# Interface substitutions in a minibinder designed against a TlpA family reductase

The target was a TlpA family protein disulfide reductase from Flavobacterium.

Target sequence: MTDFSAPNPQGKIVSLKESLGKVTIVDFWASWCGPCRKENPNVVAIYKELHAKGLNIVGVSLDKEAKAWKEAIAKDGLVWTQVSHLKFWDEPIAIQYKVESIPATFILDQSGNIVAQDLRGDALKAKIIELLAK

Starting binder sequence: DEEFNGMMETVEYHIRKVRRHLRRNPDPELRRELERLRRQARRARTAAQLYRLNRDFIRLRRRFGVEQ

Predicted starting complex, target first:
């Protein structure tokens, strides 16, 4: 069971199901997570290159403060779907996905099945390209 | 450094949650495990150690049903 619903920064409830692309990344991060912030430019570059080819990304933040969350989205250019219950490590989506550390990435097919996880950098991009070519 | 301090805050968050749980649900095994992990937190010197400790706290909370 991979589907979830959660508020975006404007308070609108968004579901994973309505956010699925041909390939979807569910990206667990937080504004306070140094390694997450360091990876964000790579994810932005991947999104810019591959979004038109069928890649969607859903960012799930383990922030507890809306201001810090929104500021990090803006500063790092995270223009894709973003959601959070603002529950820090008690974020229900992180519990559902059994996330024990961040950054954490899950790659989903168009039916919402997890087909890979915990890839970063060049390996992440290579896997997305592979899946988009199917 | 900022990453170390941020991770220490996450570890302290878990400690507070486990302590609250123990006040309502005394459990000697959980108390022993909490103290073991707290000692590791006091001795931690790198962010990497705190990331591992954060994972250990999450697993501890799941094992004992500490509110998530």
């Amino acid at each position: 069971m991979t589907d979830f619903s959660a508020p975006n920064p404007q308070g609108k409830i968004v579901s994973l199901k309505e956010s699925l692309g041909k390939v979807t990344i569910v990206d667990f991060w937080a504004s306070w997570c140094g390694p997450c912030r360091k990876e964000n430019p790579n994810v932005v570059a991947i999104y810019k290159e591959l979004h038109a080819k069928g890649l969607n990304i859903v960012g799930v933040s383990l922030d507890k403060e809306a201001k810090a969350w929104k500021e990090a989205i803006a500063k790092d250019g995270l223009v894709w779907t973003q959601v959070s219950h603002l529950k820090f490590w008690d974020e229900p989506i992180a519990i559902q996905y059994k996330v024990e550390s961040i950054p954490a990435t899950f790659i989903l097919d168009q039916s919402g099945n997890i087909v890979a996880q915990d890839l970063r950098g060049d390996a992440l991009k290579a896997k997305i390209i592979e899946l988009l070519a199917k | 450094d900022e990453e170390f301090n941020g991770m220490m805050e996450t570890v302290e968050y878990h400690i507070r949650k486990v302590r609250r749980h123990l006040r309502r649900n005394p459990d000697p095994e959980l108390r022993r495990e909490l103290e073991r992990l707290r000692r590791q937190a006091r001795r931690a010197r790198t962010a990497a150690q705190l990331y591992r400790l954060n994972r250990d706290f999450i697993r501890l909370r799941r094992r004992f049903g500490v509110e998530q």

Binding was never measured; all structures and outcomes described here were computational predictions.

## Binder helix 3 and neighboring positions

The first variant, R61Y with Q68S, was predicted to bind far less strongly than the starting sequence. Binder Arg61 had formed a salt bridge with target Asp90, and the terminal Gln68 had rested against target Ile95. The variant could not be placed reliably, leaving its contacts unknown, and the starting sequence remained the parent.

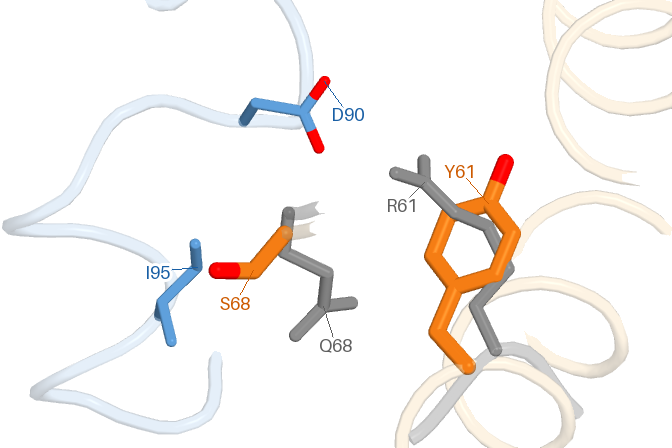
R61Y and Q68S overlaid on the parent pose near target Asp90 and Ile95, with old side chains gray, new ones orange and target residues blue. Each close-up shows one of several predicted models, with close polar atoms joined by dashes; some don't hold up in repeat predictions, and the text doesn't count them.

M7K with R55K was expected to weaken binding. Binder Met7 and Arg55 had only grazed target Trp32 and Glu100, respectively. These marginal contacts did not explain the decline, and no dependable binding geometry emerged.

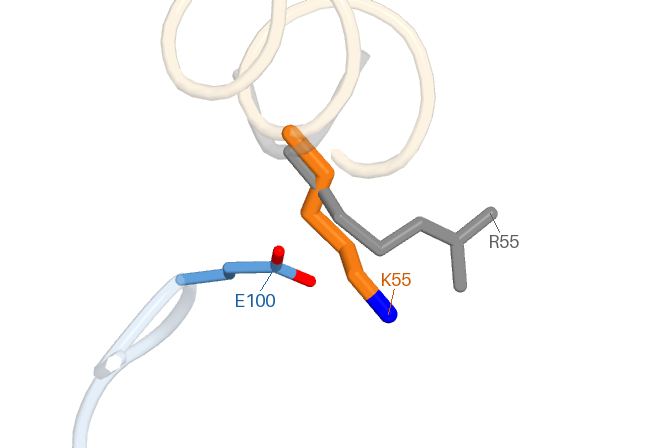
R55K beside target Glu100.

Much weaker binding was computed for Y51V, N54I, I58M and E67N together. Binder Tyr51 had lain against target Pro35, Asn54 and Ile58 against target Trp89, and Ile58 also against target Glu100; Glu67 had only brushed target Asp90. Reshaping this face of helix 3 may have spoiled its fit, although the new arrangement was uncertain.

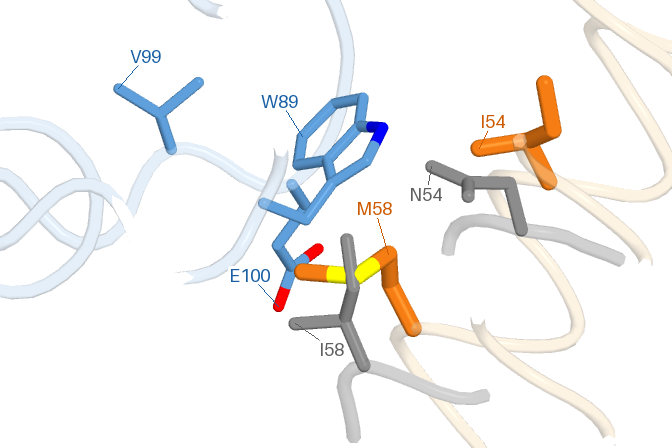
N54I and I58M near target Trp89, Val99 and Glu100.

The M7I and N54D variant was predicted to bind far more strongly, and it became the parent sequence. Binder Ile7 remained at the fringe of target Trp32, while position 54 gave up target Trp89 for a faint contact with Ser101. The binder shifted, gaining hydrogen bonds from Glu3 to the target Gly34 backbone and from Thr10 to target Trp89, and bringing Glu9 against target Phe88. Binder Tyr13 lost its packing with target Phe88 and Asp90, and His14 left target Trp89. The benefit probably came from this repositioning, but could not be assigned to either substitution.

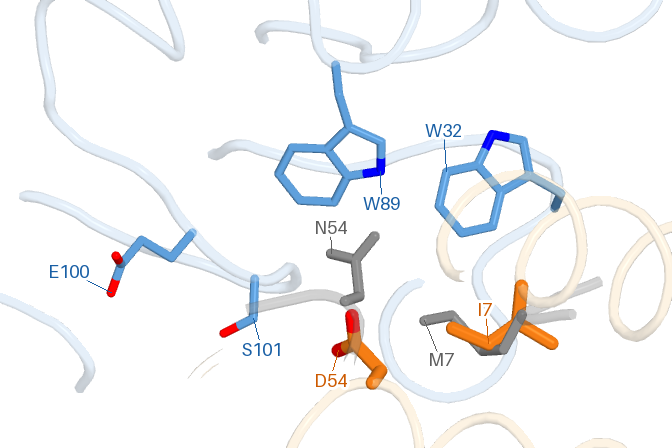
M7I and N54D with target Trp32, Trp89, Glu100 and Ser101.

## The binder's amino terminus and the target's Trp32 region

E2R with K17Q was expected to leave binding about as it was. Binder Arg2 settled against target Trp32 and Ala68, which Glu2 had scarcely reached. Meanwhile, target Asp90 lost a light contact with binder position 17 and a hydrogen bond from binder Tyr13. Gains and losses may have cancelled, and neither substitution was kept.

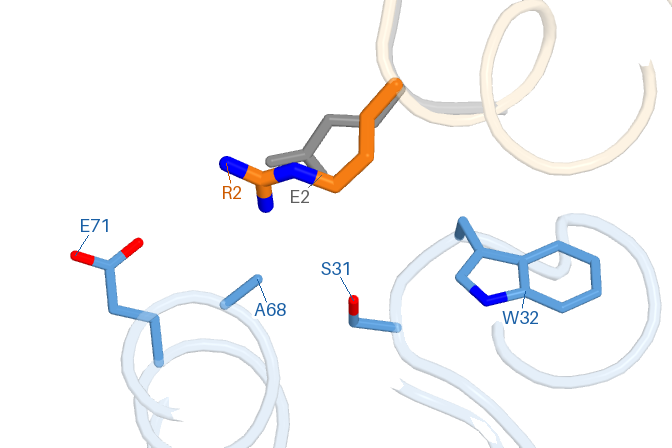
E2R near target Ser31, Trp32, Ala68 and Glu71.

Computation gave much weaker binding for E3D, E9A, D54S and R62A combined. Binder Glu3 had hydrogen-bonded to the target Gly34 backbone, Glu9 and Arg62 had formed salt bridges with target Lys64 and Glu100, and Asp54 had been peripheral. Alanine could sustain neither salt bridge, a plausible cost, though the variant had no trustworthy placement.

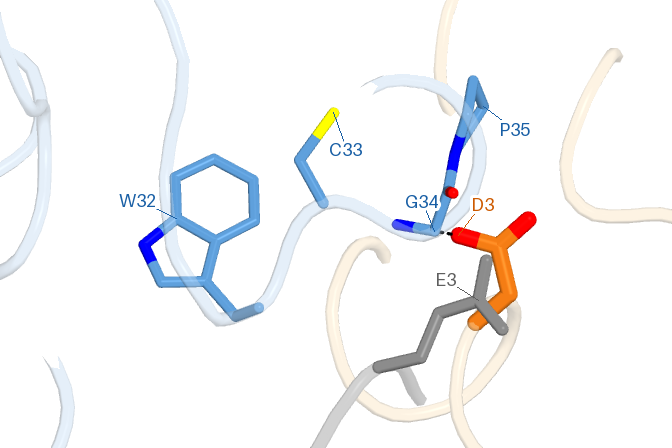
E3D beside target Trp32, Cys33, Gly34 and Pro35.

The E3Q and K17E variant was predicted to bind far less strongly than the parent sequence. It removed the charge from the binder side chain that met the target Gly34 backbone, and introduced an acid where Lys17 had skimmed target Asp90. A poorer hydrogen bond or charge repulsion could have contributed, but the modelled complex was too uncertain to tell.

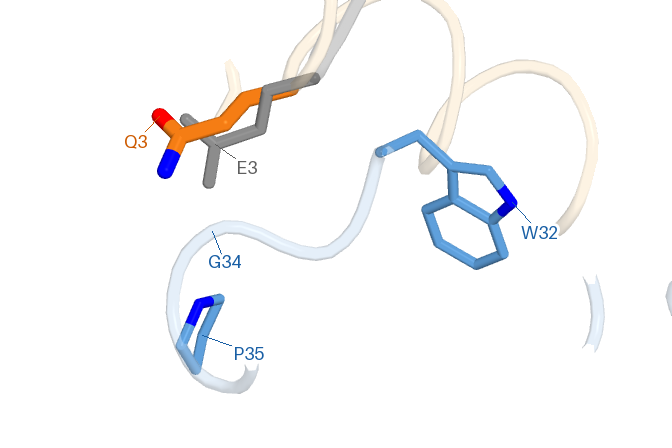
E3Q overlaid on the parent pose near target Trp32, Gly34 and Pro35.

E2L alone was expected to improve binding, and it was carried forward. Binder Glu2 had made only glancing contact with target Ser31, Trp32 and Ala68, whereas Leu2 sat closely against Ser31 and Trp32. A nonpolar side chain probably suited the tryptophan ring better than a carboxylate, which is costly to withdraw from water.

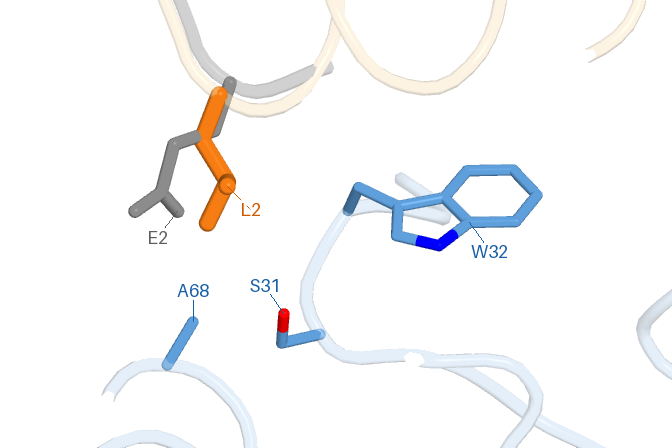
E2L with target Ser31, Trp32 and Ala68.

## The target's Phe88–Asp90 loop and flanking sites

Weaker binding was computed for L2V with E9S. Binder Val2 still met target Trp32 but no longer Ser31, and binder Ser9 stayed against target Phe88 without the salt bridge to target Lys64. Each shorter side chain thus preserved only part of its predecessor's role, and either loss could have mattered.

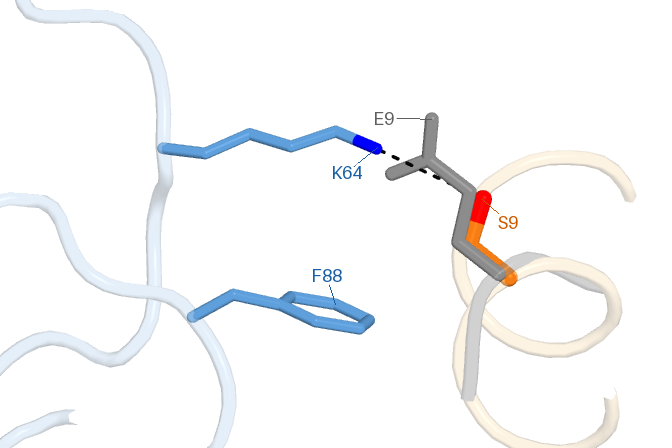
E9S near target Lys64 and Phe88.

The I58V variant was predicted to bind about as strongly as the parent sequence and was not adopted. Both isoleucine and valine lay against target Glu100, suggesting that the extra carbon of binder Ile58 contributed little.

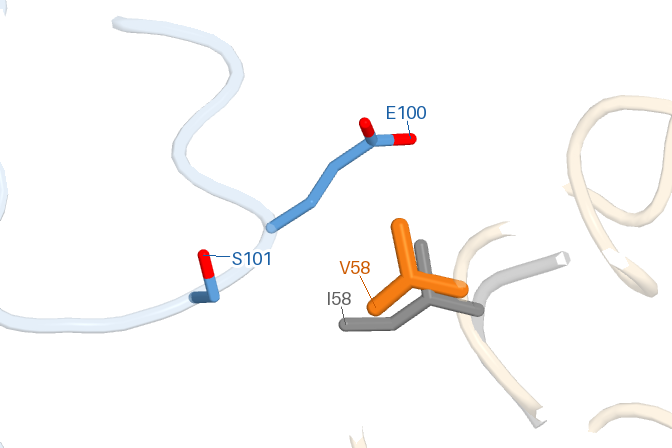
I58V beside target Glu100 and Ser101.

I7L, Y13S, R62K and Q68F together were expected to weaken binding greatly. Binder Tyr13 had leaned on target Trp89 and hydrogen-bonded to its backbone and to target Asp90; Ser13 hardly reached Trp89. Binder Gln68 had contacted target Ile95 and hydrogen-bonded to the Val99 backbone, whereas Phe68 lay on target Glu100. Because binder Leu7 stayed peripheral and Lys62 preserved the salt bridge, positions 13 and 68 were the likelier causes.

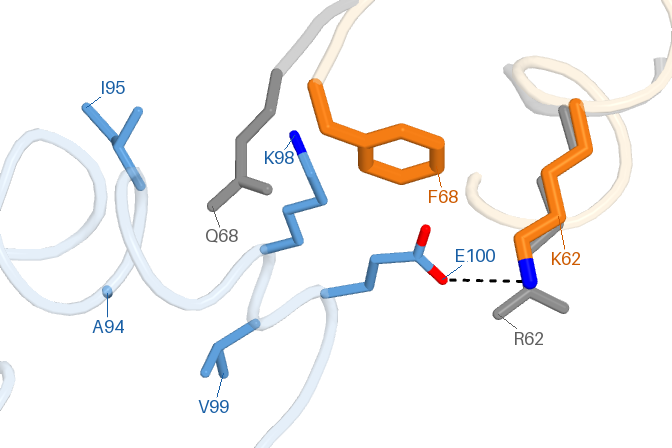
R62K and Q68F with target Ala94, Ile95, Lys98, Val99 and Glu100.

For E9M with Y13V, the computed result was weaker binding. Binder Met9 kept contact with target Phe88, and Val13 rested on target Phe88 and Trp89, but the salt bridge to target Lys64 and the tyrosine's hydrogen bonds disappeared. Nonpolar contact apparently did not compensate for these polar interactions.

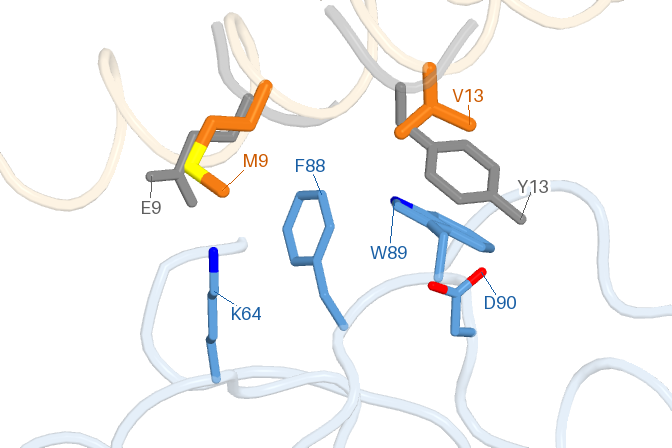
E9M and Y13V near target Lys64, Phe88, Trp89 and Asp90.

The T10P and Y51E variant was predicted to bind far less strongly, with no well-defined position on the target. Binder Thr10 had hydrogen-bonded to target Trp89, while Tyr51 had covered target Pro35 and bonded to the Gly34 backbone. Proline may have distorted helix 1, and glutamate lacked an aromatic ring to set against Pro35.

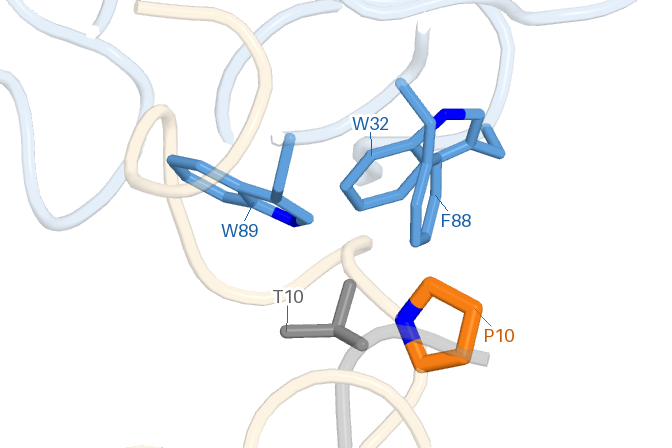
T10P overlaid on the parent pose near target Trp32, Phe88 and Trp89.

L2E with E3D was expected to weaken binding sharply. Binder position 2 reverted to faint contact with target Ser31 and Trp32. Binder Asp3 retained the hydrogen bond to the target Gly34 backbone, but binder Tyr51 lost its own bond there. Removing leucine probably explained part of the decline, and the shorter acid may have added to it.

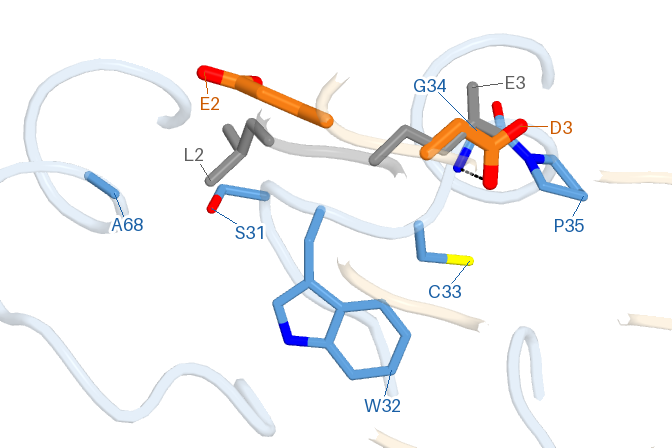
L2E and E3D with target Ser31 through Pro35 and Ala68.

Much weaker binding was computed for T10W with R62N. Tryptophan may have been too bulky for the place binder Thr10 occupied against target Trp89, and neutral Asn62 could not reproduce the salt bridge to target Glu100. Both explanations remained tentative because the variant's orientation was unresolved.

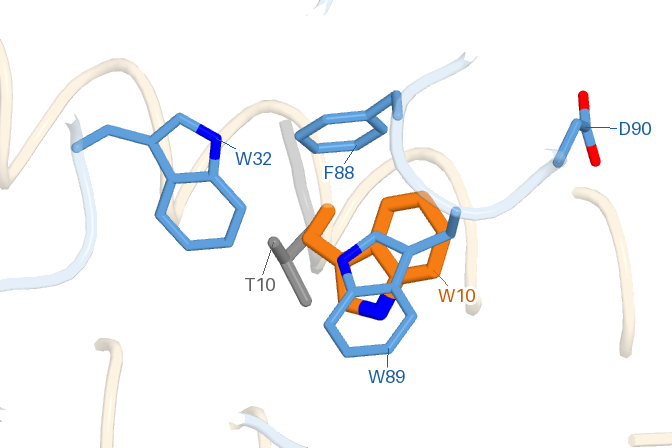
T10W overlaid on the parent pose near target Trp32, Phe88, Trp89 and Asp90.

## The binder's termini and helix 1 face

The L2Q and Q68N variant was predicted to bind less strongly than the parent sequence. Binder Gln2 stayed against target Trp32 and gained a hydrogen bond to Ser31, while the shorter Asn68 lost the bond to the target Val99 backbone and most contact with Ile95. The new hydrogen bond apparently did not offset the loss of leucine's nonpolar surface, the looser tail, or both.

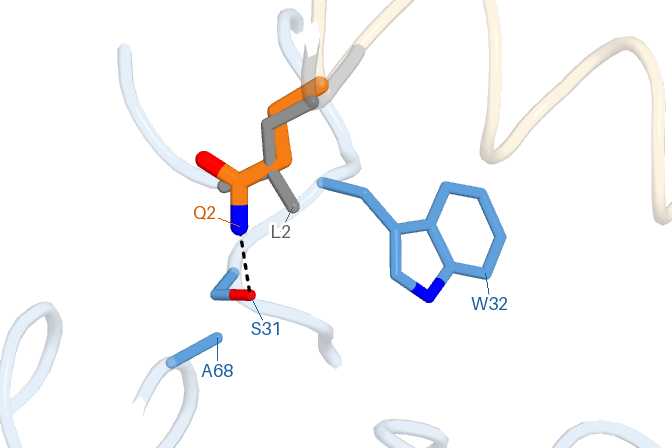
L2Q beside target Ser31, Trp32 and Ala68.

E9D, H14K, R20E and I58V together were expected to improve binding, and all entered the parent sequence. Binder Lys14 hydrogen-bonded to the target Glu100 backbone, whereas His14 had lacked a persistent partner. Binder Asp9 preserved the interactions with target Lys64 and Phe88, Val58 stayed against target Glu100, and position 20 still made no lasting contact. Binder Tyr13 also regained its packing with target Phe88 and Asp90. The lysine's reach and the better-seated tyrosine were plausible contributors, but only I58V had been examined alone, with little effect.

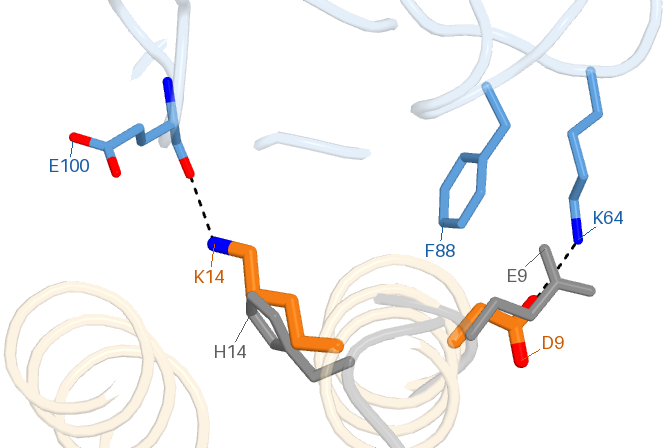
E9D and H14K with target Lys64, Phe88 and Glu100.

Computation indicated far weaker binding for L2V with Y13M. Binder Leu2 had spanned target Ser31 and Trp32, and Tyr13 had lain across target Phe88, Trp89 and Asp90. Valine had less reach and methionine no hydroxyl to bond with Asp90, but without a reliable complex neither cause could be confirmed.

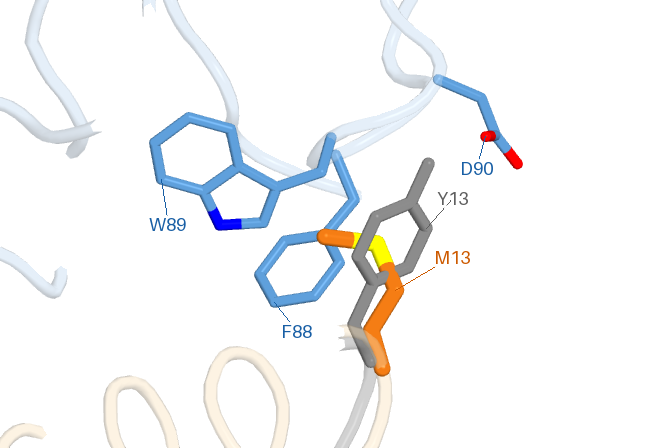
Y13M overlaid on the parent pose near target Phe88, Trp89 and Asp90.

The variant carrying G6I, I7V, Y13L and Q68F was predicted to bind far less strongly. Binder Ile6 made fuller contact with target Trp32 and Phe88 than glycine had, and Val7 remained marginal. However, Leu13 only grazed target Trp89, and position 68 exchanged a hydrogen bond to that residue's backbone for contact with target Glu100. Binder Leu2 also came away from target Ser31 and Trp32, and Asp9 lost its salt bridge with target Lys64. Bulk at position 6 or removal of the tyrosine may have unseated helix 1.

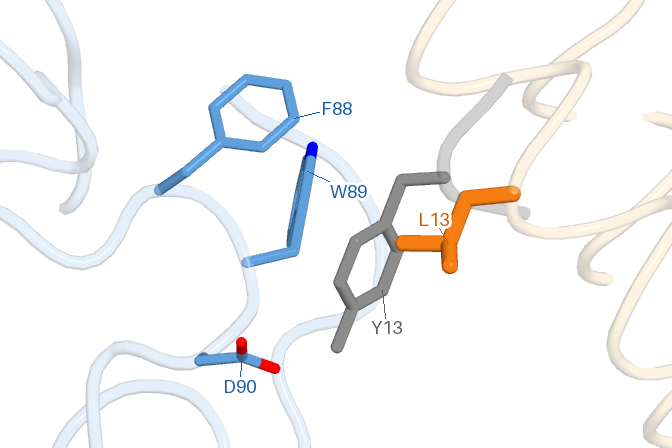
Y13L near target Phe88, Trp89 and Asp90.

## The interface as a whole

The best design carried E2L, M7I, E9D, H14K, R20E, N54D and I58V. Its interface was modelled with confidence, and its predicted binding was far better than that of the starting sequence.

Final binder sequence: DLEFNGIMDTVEYKIRKVREHLRRNPDPELRRELERLRRQARRARTAAQLYRLDRDFVRLRRRFGVEQ

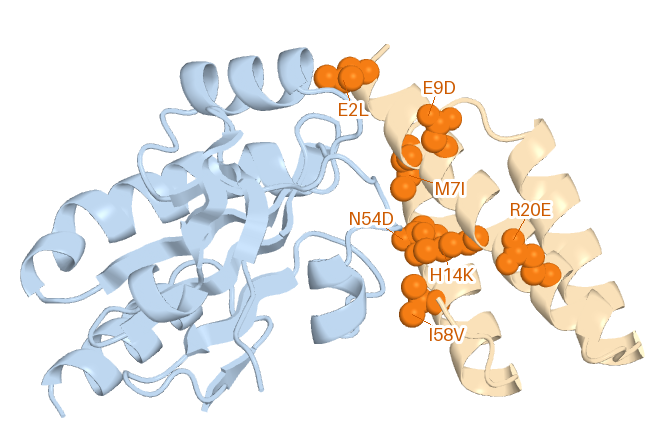
The final complex, with the target pale blue, the binder pale orange and side chains differing from the start as orange spheres.

Along binder helix 1, the predictions favored leucine at position 2 against target Ser31 and Trp32, glutamate at 3 for the target Gly34 backbone, and an acid at 9 for target Lys64. They also favored a compact threonine at 10 bonding to target Trp89, tyrosine at 13 across the target's Phe88–Asp90 loop, and lysine at 14 reaching the target Glu100 backbone. Elsewhere, the preferred binder set Tyr51 on target Pro35, valine or isoleucine at 58 and a positive charge at 62 against target Glu100, and Gln68 within hydrogen-bonding reach of the target backbone. Ile7 and Asp54 were favored as a pair despite little direct contact.

Most of these preferences were inferred from combined substitutions, with Leu2 the only gain isolated. Within that limit, the predictions argued against replacing binder Tyr13 or Tyr51, altering Glu3 or Gln68, removing the charges at 9 and 62, and placing proline or a bulky ring at 10.